How does a binder grip a surface where broad aromatic rings lie beside charged side chains and an exposed stretch of backbone? It has to cover the greasy parts without stranding polar groups away from water. That is the problem posed by our target, a bacterial GIY-YIG domain-containing protein.

Here is the target: MQQQFLGPYPLNSQEVQLLEDACGVYVLTVFNRSDGKYYAVYVGRSTNLRARLQQHLPPQQNNCLLRNPPSHFFYRYTPSEQEAYEEECWLYHRYNPLCNDIHPAKPPNSNWRCPVCGQ

And here is the starting nanobody: EVQLVESGGGLVEAGGSLRLSCVASGLTYPLSEMAWFRQVPGQEREFVSHIEMSDGSTYYADSVKGRFTISRDNAKNAMYLQMNELKPDDTAVYYCAADRGPPGVVIPRGDFDFWGQGTQVTVSS

A model of the two together, with the target as the first chain:
């Protein structure tokens, strides 16, 4: 049985540096104090989760995330980039995150398919 | 294939008790949340209770607070609903639902990933 999602963790350098340089998926969220819930604003994948999440620390390069700054993140390691892509697709369709304008991309010439929509 | 199977429904007199069970099978990922919903024919499905599988945190609809208790058994991938002080208004088909996503993250237009077939609970007056 594969790993549960880890989190929530505050999106800061102290928490991000504890991640492994490993393949996986992540969800950036905003915590709403009035209802105690997390709202997904961005999903992504990387072959190096620590490095990718470090890029989401200030200074943030994504304009949508600047306007909607995430407070917490969740993540899960995957055994391969293909599984990370498939999980990223599932998360993208599940949460319709505010800051993901387009469907997750896959490497050119891959035969990978989104498990939700078939892309 | 993930399957949720409910059991424990039946006919009971008002003031009585029932215990519902829901067992998940076919999991490749651990469940993060499980929930009970109920539905009367011709009405919309109503939230009853949910439980976070990782830490056991529970939530109840106002109509059942103090009478119903949700619990879980992670080793069996199961949850239970102890229903006490049953009223005729509790008569419904009870559905088990479950998710495998990050716990506590809101799903827009949210439906659960998996649903059971339902079990009938009938409370006579």
């Amino acid at each position: 049985m594969q790993q549960q999602f880890l989190g929530p963790y505050p999106l800061n350098s102290q928490e991000v540096q504890l991640l492994e340089d490993a393949c996986g998926v992540y969800v950036l969220t905003v915590f709403n104090r009035s209802d105690g819930k997390y709202y997904a604003v961005y999903v992504g994948r990387s072959t190096n989760l620590r490095a990718r999440l470090q890029q989401h620390l200030p200074p943030q390069q994504n304009n949508c995330l600047l306007r909607n700054p995430p407070s917490h993140f969740f993540y899960r390691y995957t055994p391969s980039e293909q599984e990370a892509y498939e999980e990223e697709c599932w998360l993208y369709h599940r949460y319709n995150p505010l800051c993901n304008d387009i469907h997750p991309a896959k490497p050119p010439n891959s035969n990978w398919r989104c498990p939700v929509c078939g892309q | 294939e993930v399957q949720l199977v409910e059991s424990g429904g039946g006919l009971v007199e008002a003031g009585g008790s029932l215990r519902l069970s829901c067992v998940a099978s076919g999991l490749t990922y651990p469940l993060s949340e499980m929930a009970w919903f109920r539905q009367v024919p011709g009405q919309e499905r109503e939230f009853v209770s949910h439980i976070e599988m990782s830490d056991g945190s529970t939530y109840y609809a106002d109509s059942v607070k103090g009478r119903f208790t949700i619990s879980r058994d992670n080793a069996k991938n199961a949850m239970y609903l102890q229903m006490n002080e049953l009223k005729p208004d509790d008569t419904a088909v009870y559905y088990c639902a479950a998710d495998r996503g990050p716990p506590g993250v809101v799903i827009p237009r949210g439906d659960f990933d998996f649903w059971g077939q339902g079990t009938q609970v009938t409370v006579s007056s």

Numbering runs sequentially along each chain, without an antibody scheme. The nanobody's CDR1 loop lies along the target's N-terminus, while CDR3 spans its strands and a neighboring helix. Every structure and every shift in binding here is computed, not measured.

## Trial 1: Positions 101 and 107

We begin with G101->A and I107->M, which together rank far lower than the start. G101 grazes the target's F5, W90, R94 and Y95, and I107 rests on R94. The variant cannot be placed reliably, and neither swap can be singled out. The start remains the working design.

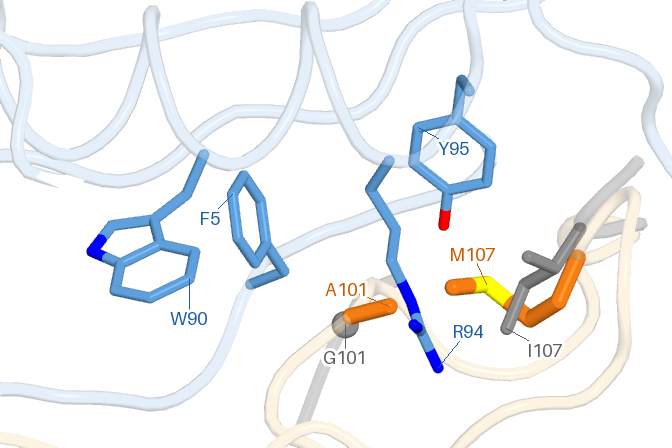
G101->A and I107->M, with old side chains gray, new ones orange, and target F5, W90, R94 and Y95 blue. Here and below, any dashes link polar atoms that lie close in one sampled model; some don't hold up in repeat predictions, and the text doesn't count them.

## Trial 2: Position 106

V106->F ranks worse. Valine lies against target K37 and Y39 and forms a backbone hydrogen bond with Y38. Phenylalanine keeps the latter two but loses K37, and binder V105 loses target T29, as binder Y29 does target R76. Perhaps the larger ring shifts the fit.

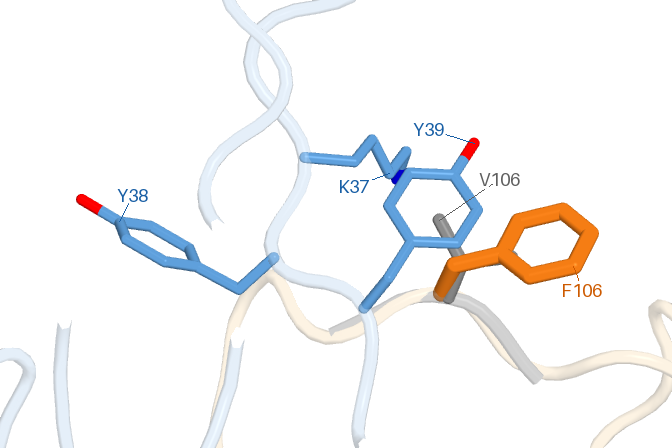
V106->F beside target K37, Y38 and Y39.

## Trial 3: Positions 28 and 108

T28->F with P108->I is computed to be highly unfavorable. T28 pairs its backbone with target Q2, and P108 leans on target Y95. No dependable complex emerges to show which swap matters.

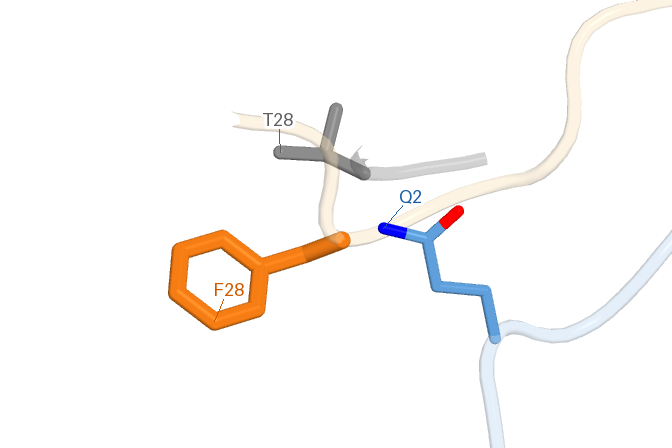
T28->F next to target Q2.

## Trial 4: Position 108

Now P108->R, alone, ranks far lower, and its placement is uncertain. A long, charged chain is probably a poor substitute for a compact ring against target Y95, and proline may also shape the loop.

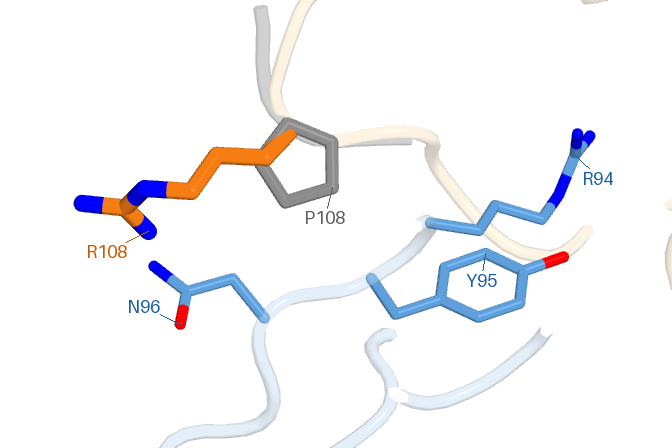
P108->R near target R94, Y95 and N96.

## Trial 5: Positions 29 and 102

Y29->W plus P102->Y is predicted to be very harmful. Y29 touches target Q2 and R76 and hydrogen-bonds to E87, while P102 nestles among target F5, F74 and Y95. Either larger ring might crowd its site, but there is no trustworthy structure to check.

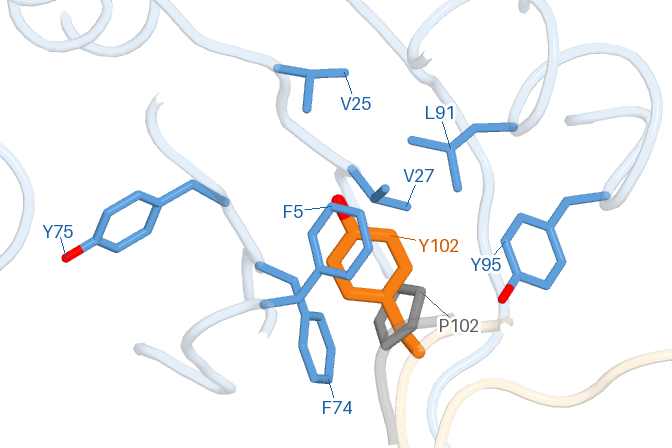
P102->Y among target residues including F5, F74 and Y95.

## Trial 6: Positions 55 and 103

With D55->T and P103->V, the modelled interface improves, and this becomes the working design. Position 55, in CDR2, has no lasting target contact before or after. Valine only brushes target F74, where proline sat snugly. Binder R100 is no longer close to target R76, which may ease repulsion, but the swapped residues' own contacts don't explain the gain.

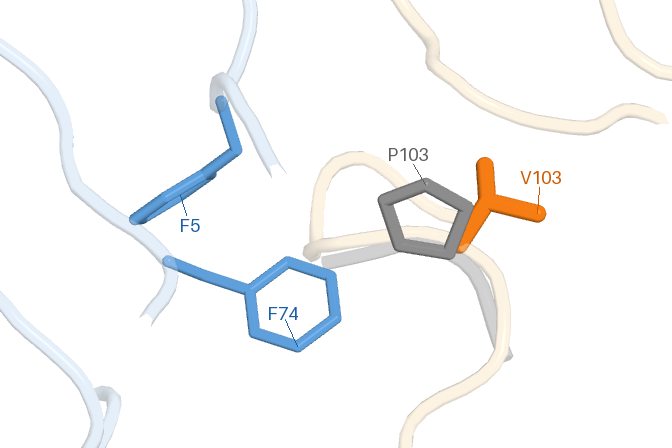
P103->V beside target F5 and F74.

## Trial 7: Positions 101 and 113

G101->R and D113->L together rank far worse, with no settled binding mode. D113 touches target W90 and forms a salt bridge with R94, which leucine cannot do. Arginine, meanwhile, may not fit where glycine skims target F5, W90 and R94. Either could be responsible.

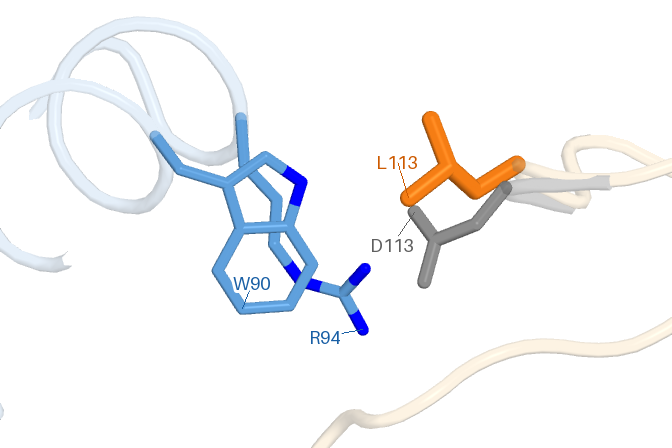
D113->L, laid onto the earlier design's pose, with target W90 and R94.

## Trial 8: Position 113

D113->A ranks higher, and we carry it forward. Alanine trades the salt bridge and the W90 contact for packing against target R94. Binder I107 now reaches target Y95, and the backbone of binder D111 hydrogen-bonds to R94, although R100 again approaches target R76. A smaller residue seemingly lets the loop resettle, so a lost salt bridge alone is unlikely to explain the previous trial.

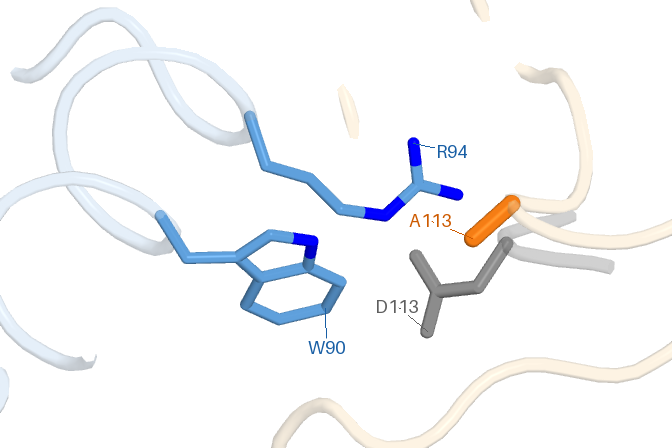
D113->A with target W90 and R94.

## Trial 9: Position 107

I107->P is computed to be favorable and joins the working design. Proline covers target R94 and Y95, just as isoleucine does. The gains appear further along: binder D111 forms a salt bridge with R94, and binder F114 meets target W90. Proline restricts the backbone, which may hold these neighbors in position.

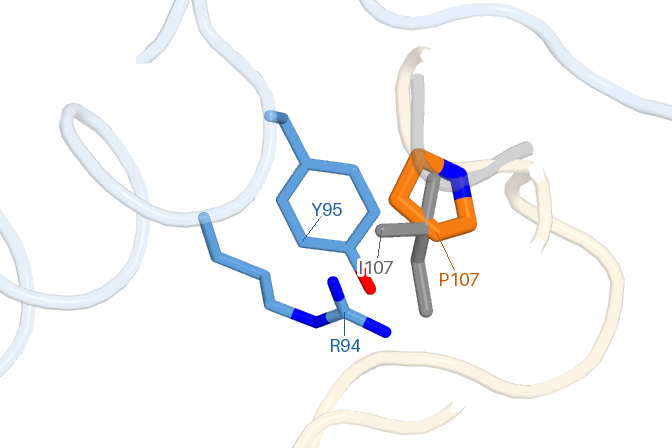
I107->P against target R94 and Y95.

## Trial 10: Position 106

V106->F returns on this new background and ranks far lower. Valine still holds target K37, Y38 and Y39, but this time the variant finds no convincing placement. Both attempts suggest that a small, branched side chain suits this strand pairing.

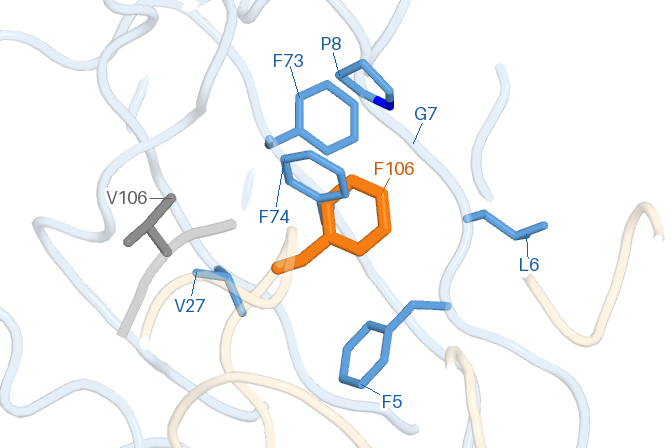
V106->F, overlaid on the earlier design's pose, with target residues including F5, F73 and F74.

## Trial 11: Positions 32 and 111

S32->G combined with D111->F is predicted to be strongly harmful, leaving the complex ill-defined. S32 hardly reaches target Q4, whereas D111 holds target R94 by both backbone and charge. Losing that charge is a plausible cause, though the pair doesn't isolate it.

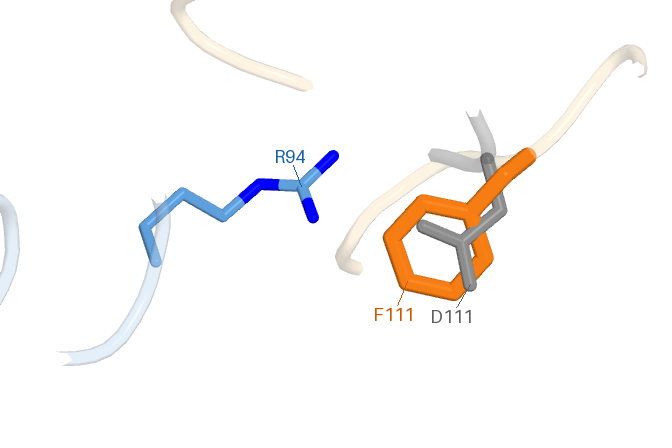
D111->F, superimposed on the earlier design's pose, near target R94.

## Trial 12: Position 105

V105->F ranks much worse. Valine sits in a hollow lined by target T29, Y38, F74 and Y95. Phenylalanine is hydrophobic too, but likely too large, though the variant's geometry is too uncertain to confirm that.

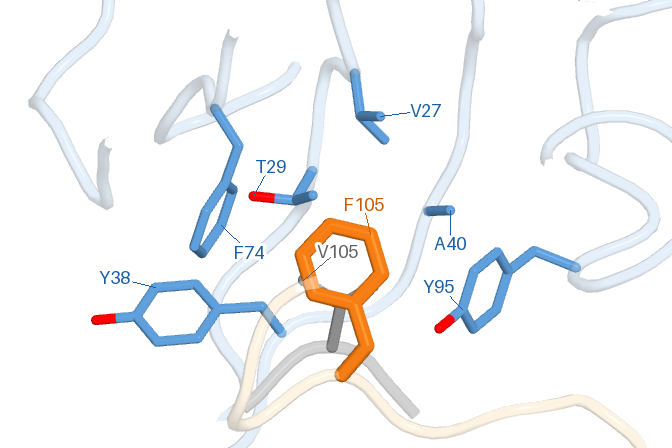
V105->F among target residues including T29, Y38, F74 and Y95.

## Trial 13: Position 102

With P102->L, the modelled interface deteriorates sharply. Notice that leucine keeps proline's contacts with target F5, F74 and Y95, even adding V27 and a backbone hydrogen bond to Y95. Yet binder D111 loses its salt bridge, and F114 leaves target W90. Local gains apparently come at the expense of the rest of the loop.

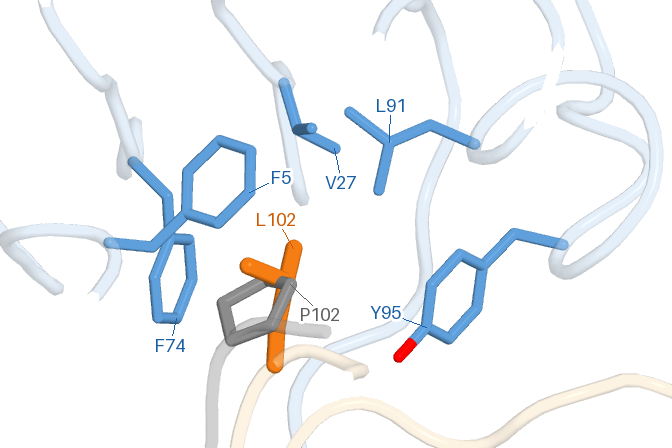
P102->L with target F5, V27, F74, L91 and Y95.

## Trial 14: Position 102 again

What about something smaller? P102->A ranks far lower, without a reliable pose. Alanine offers the target's three aromatic rings less surface and frees the backbone. Taken with leucine, this suggests that proline's particular shape and stiffness matter.

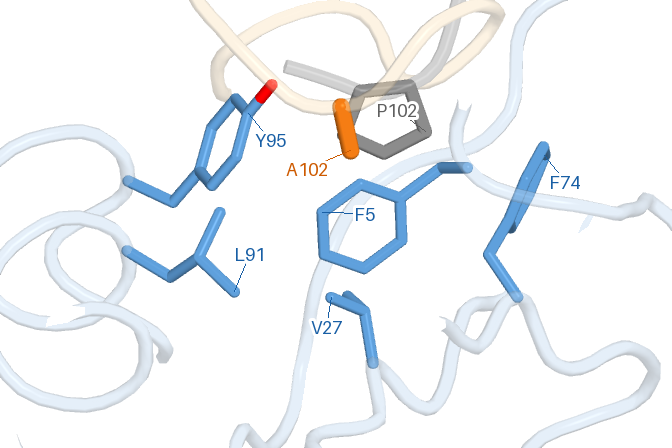
P102->A amid target F5, V27, F74, L91 and Y95.

## Trial 15: Positions 30 and 101

P30->Q with G101->E is computed to be very unfavorable, and no clear arrangement results. P30 lies along target Q2, Q3 and Q4, while G101 skims target F5, W90 and Y95. Every replacement of this glycine so far fares badly, hinting at tight space, but each comes with a second swap.

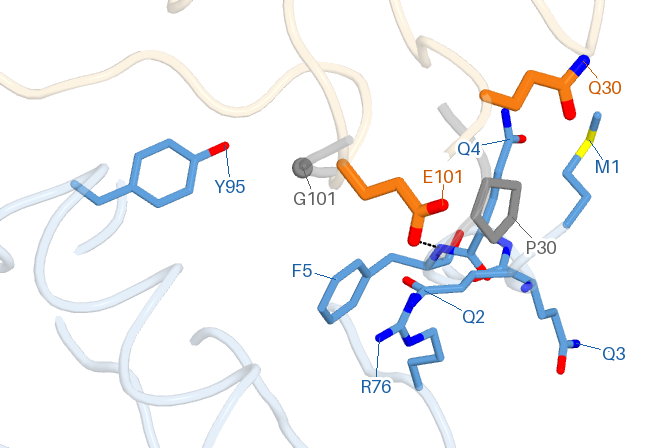
P30->Q and G101->E with target residues including Q2, Q3, Q4, F5 and Y95.

## Trial 16: Positions 105 and 113

V105->S and A113->I rank far worse. Serine would put a hydroxyl into the target's largely aromatic hollow, and isoleucine would add bulk where alanine meets target R94. Without a credible structure, both explanations remain guesses.

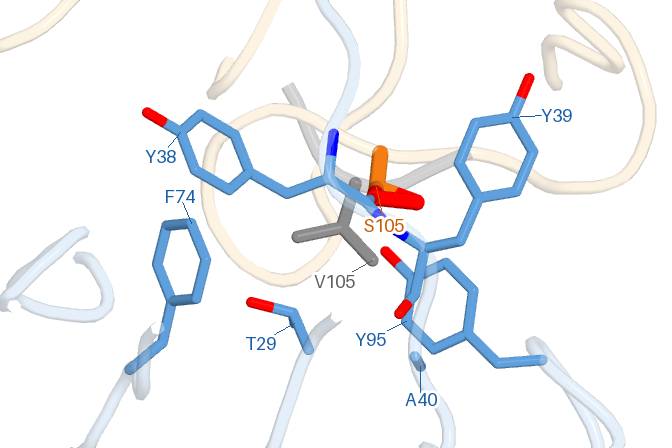
V105->S near target residues including T29, Y38, F74 and Y95.

## Trial 17: Positions 100 and 114

Under R100->Y and F114->Q, the modelled interface deteriorates greatly. Both positions still touch target W90, and tyrosine adds target L91 and removes the positive charge near R76. But the salt bridge to target E87 disappears, and CDR1 loses contact points at target Q2, Q3 and R76. Those losses may outweigh the new packing, though we can't separate the swaps.

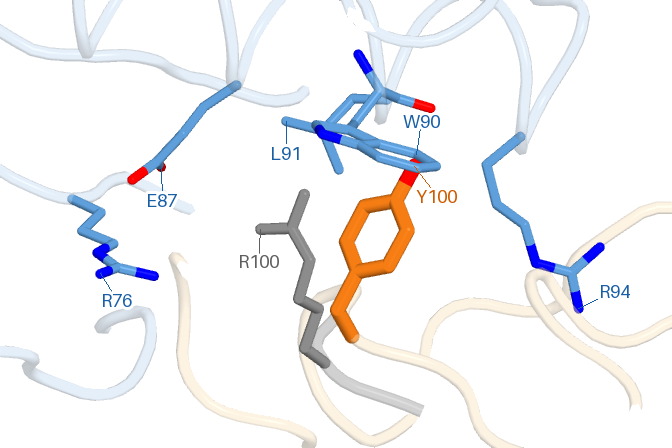
R100->Y with target R76, E87, W90, L91 and R94.

## What the predictions favor

The best design is the one from trial 9. It carries D55->T, P103->V, I107->P and D113->A, ranks far higher than the start, and has a confidently predicted interface.

Here is its sequence: EVQLVESGGGLVEAGGSLRLSCVASGLTYPLSEMAWFRQVPGQEREFVSHIEMSTGSTYYADSVKGRFTISRDNAKNAMYLQMNELKPDDTAVYYCAADRGPVGVVPPRGDFAFWGQGTQVTVSS

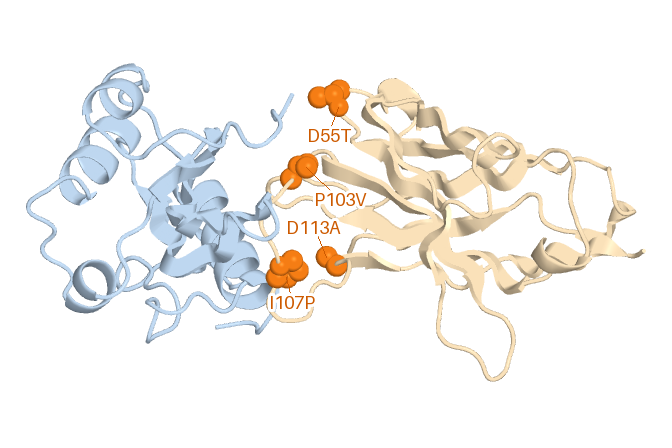
The whole final complex, with the target pale blue, the binder pale orange, and side chains changed from the start as orange spheres.

So what does this target want? The predictions favor compact, nonpolar CDR3 residues on its aromatic patch: proline at 102, valine at 105, and prolines at 107 and 108 against target Y95. Binder G104 and V106 pair their backbones with target Y38, while Y29, P30 and L31 follow the target's N-terminus.

Along the helix, the favored design sets binder D99 and D111 against target R94, R100 against target E87, and F114 on target W90. At 113, a small alanine is preferred even over a salt-bridging aspartate.

The predictions argue against phenylalanine at 105 or 106, arginine at 108, replacing P102 and, more tentatively, any side chain at 101. Here they reward a loop that fits as a whole over extra contacts at any one residue.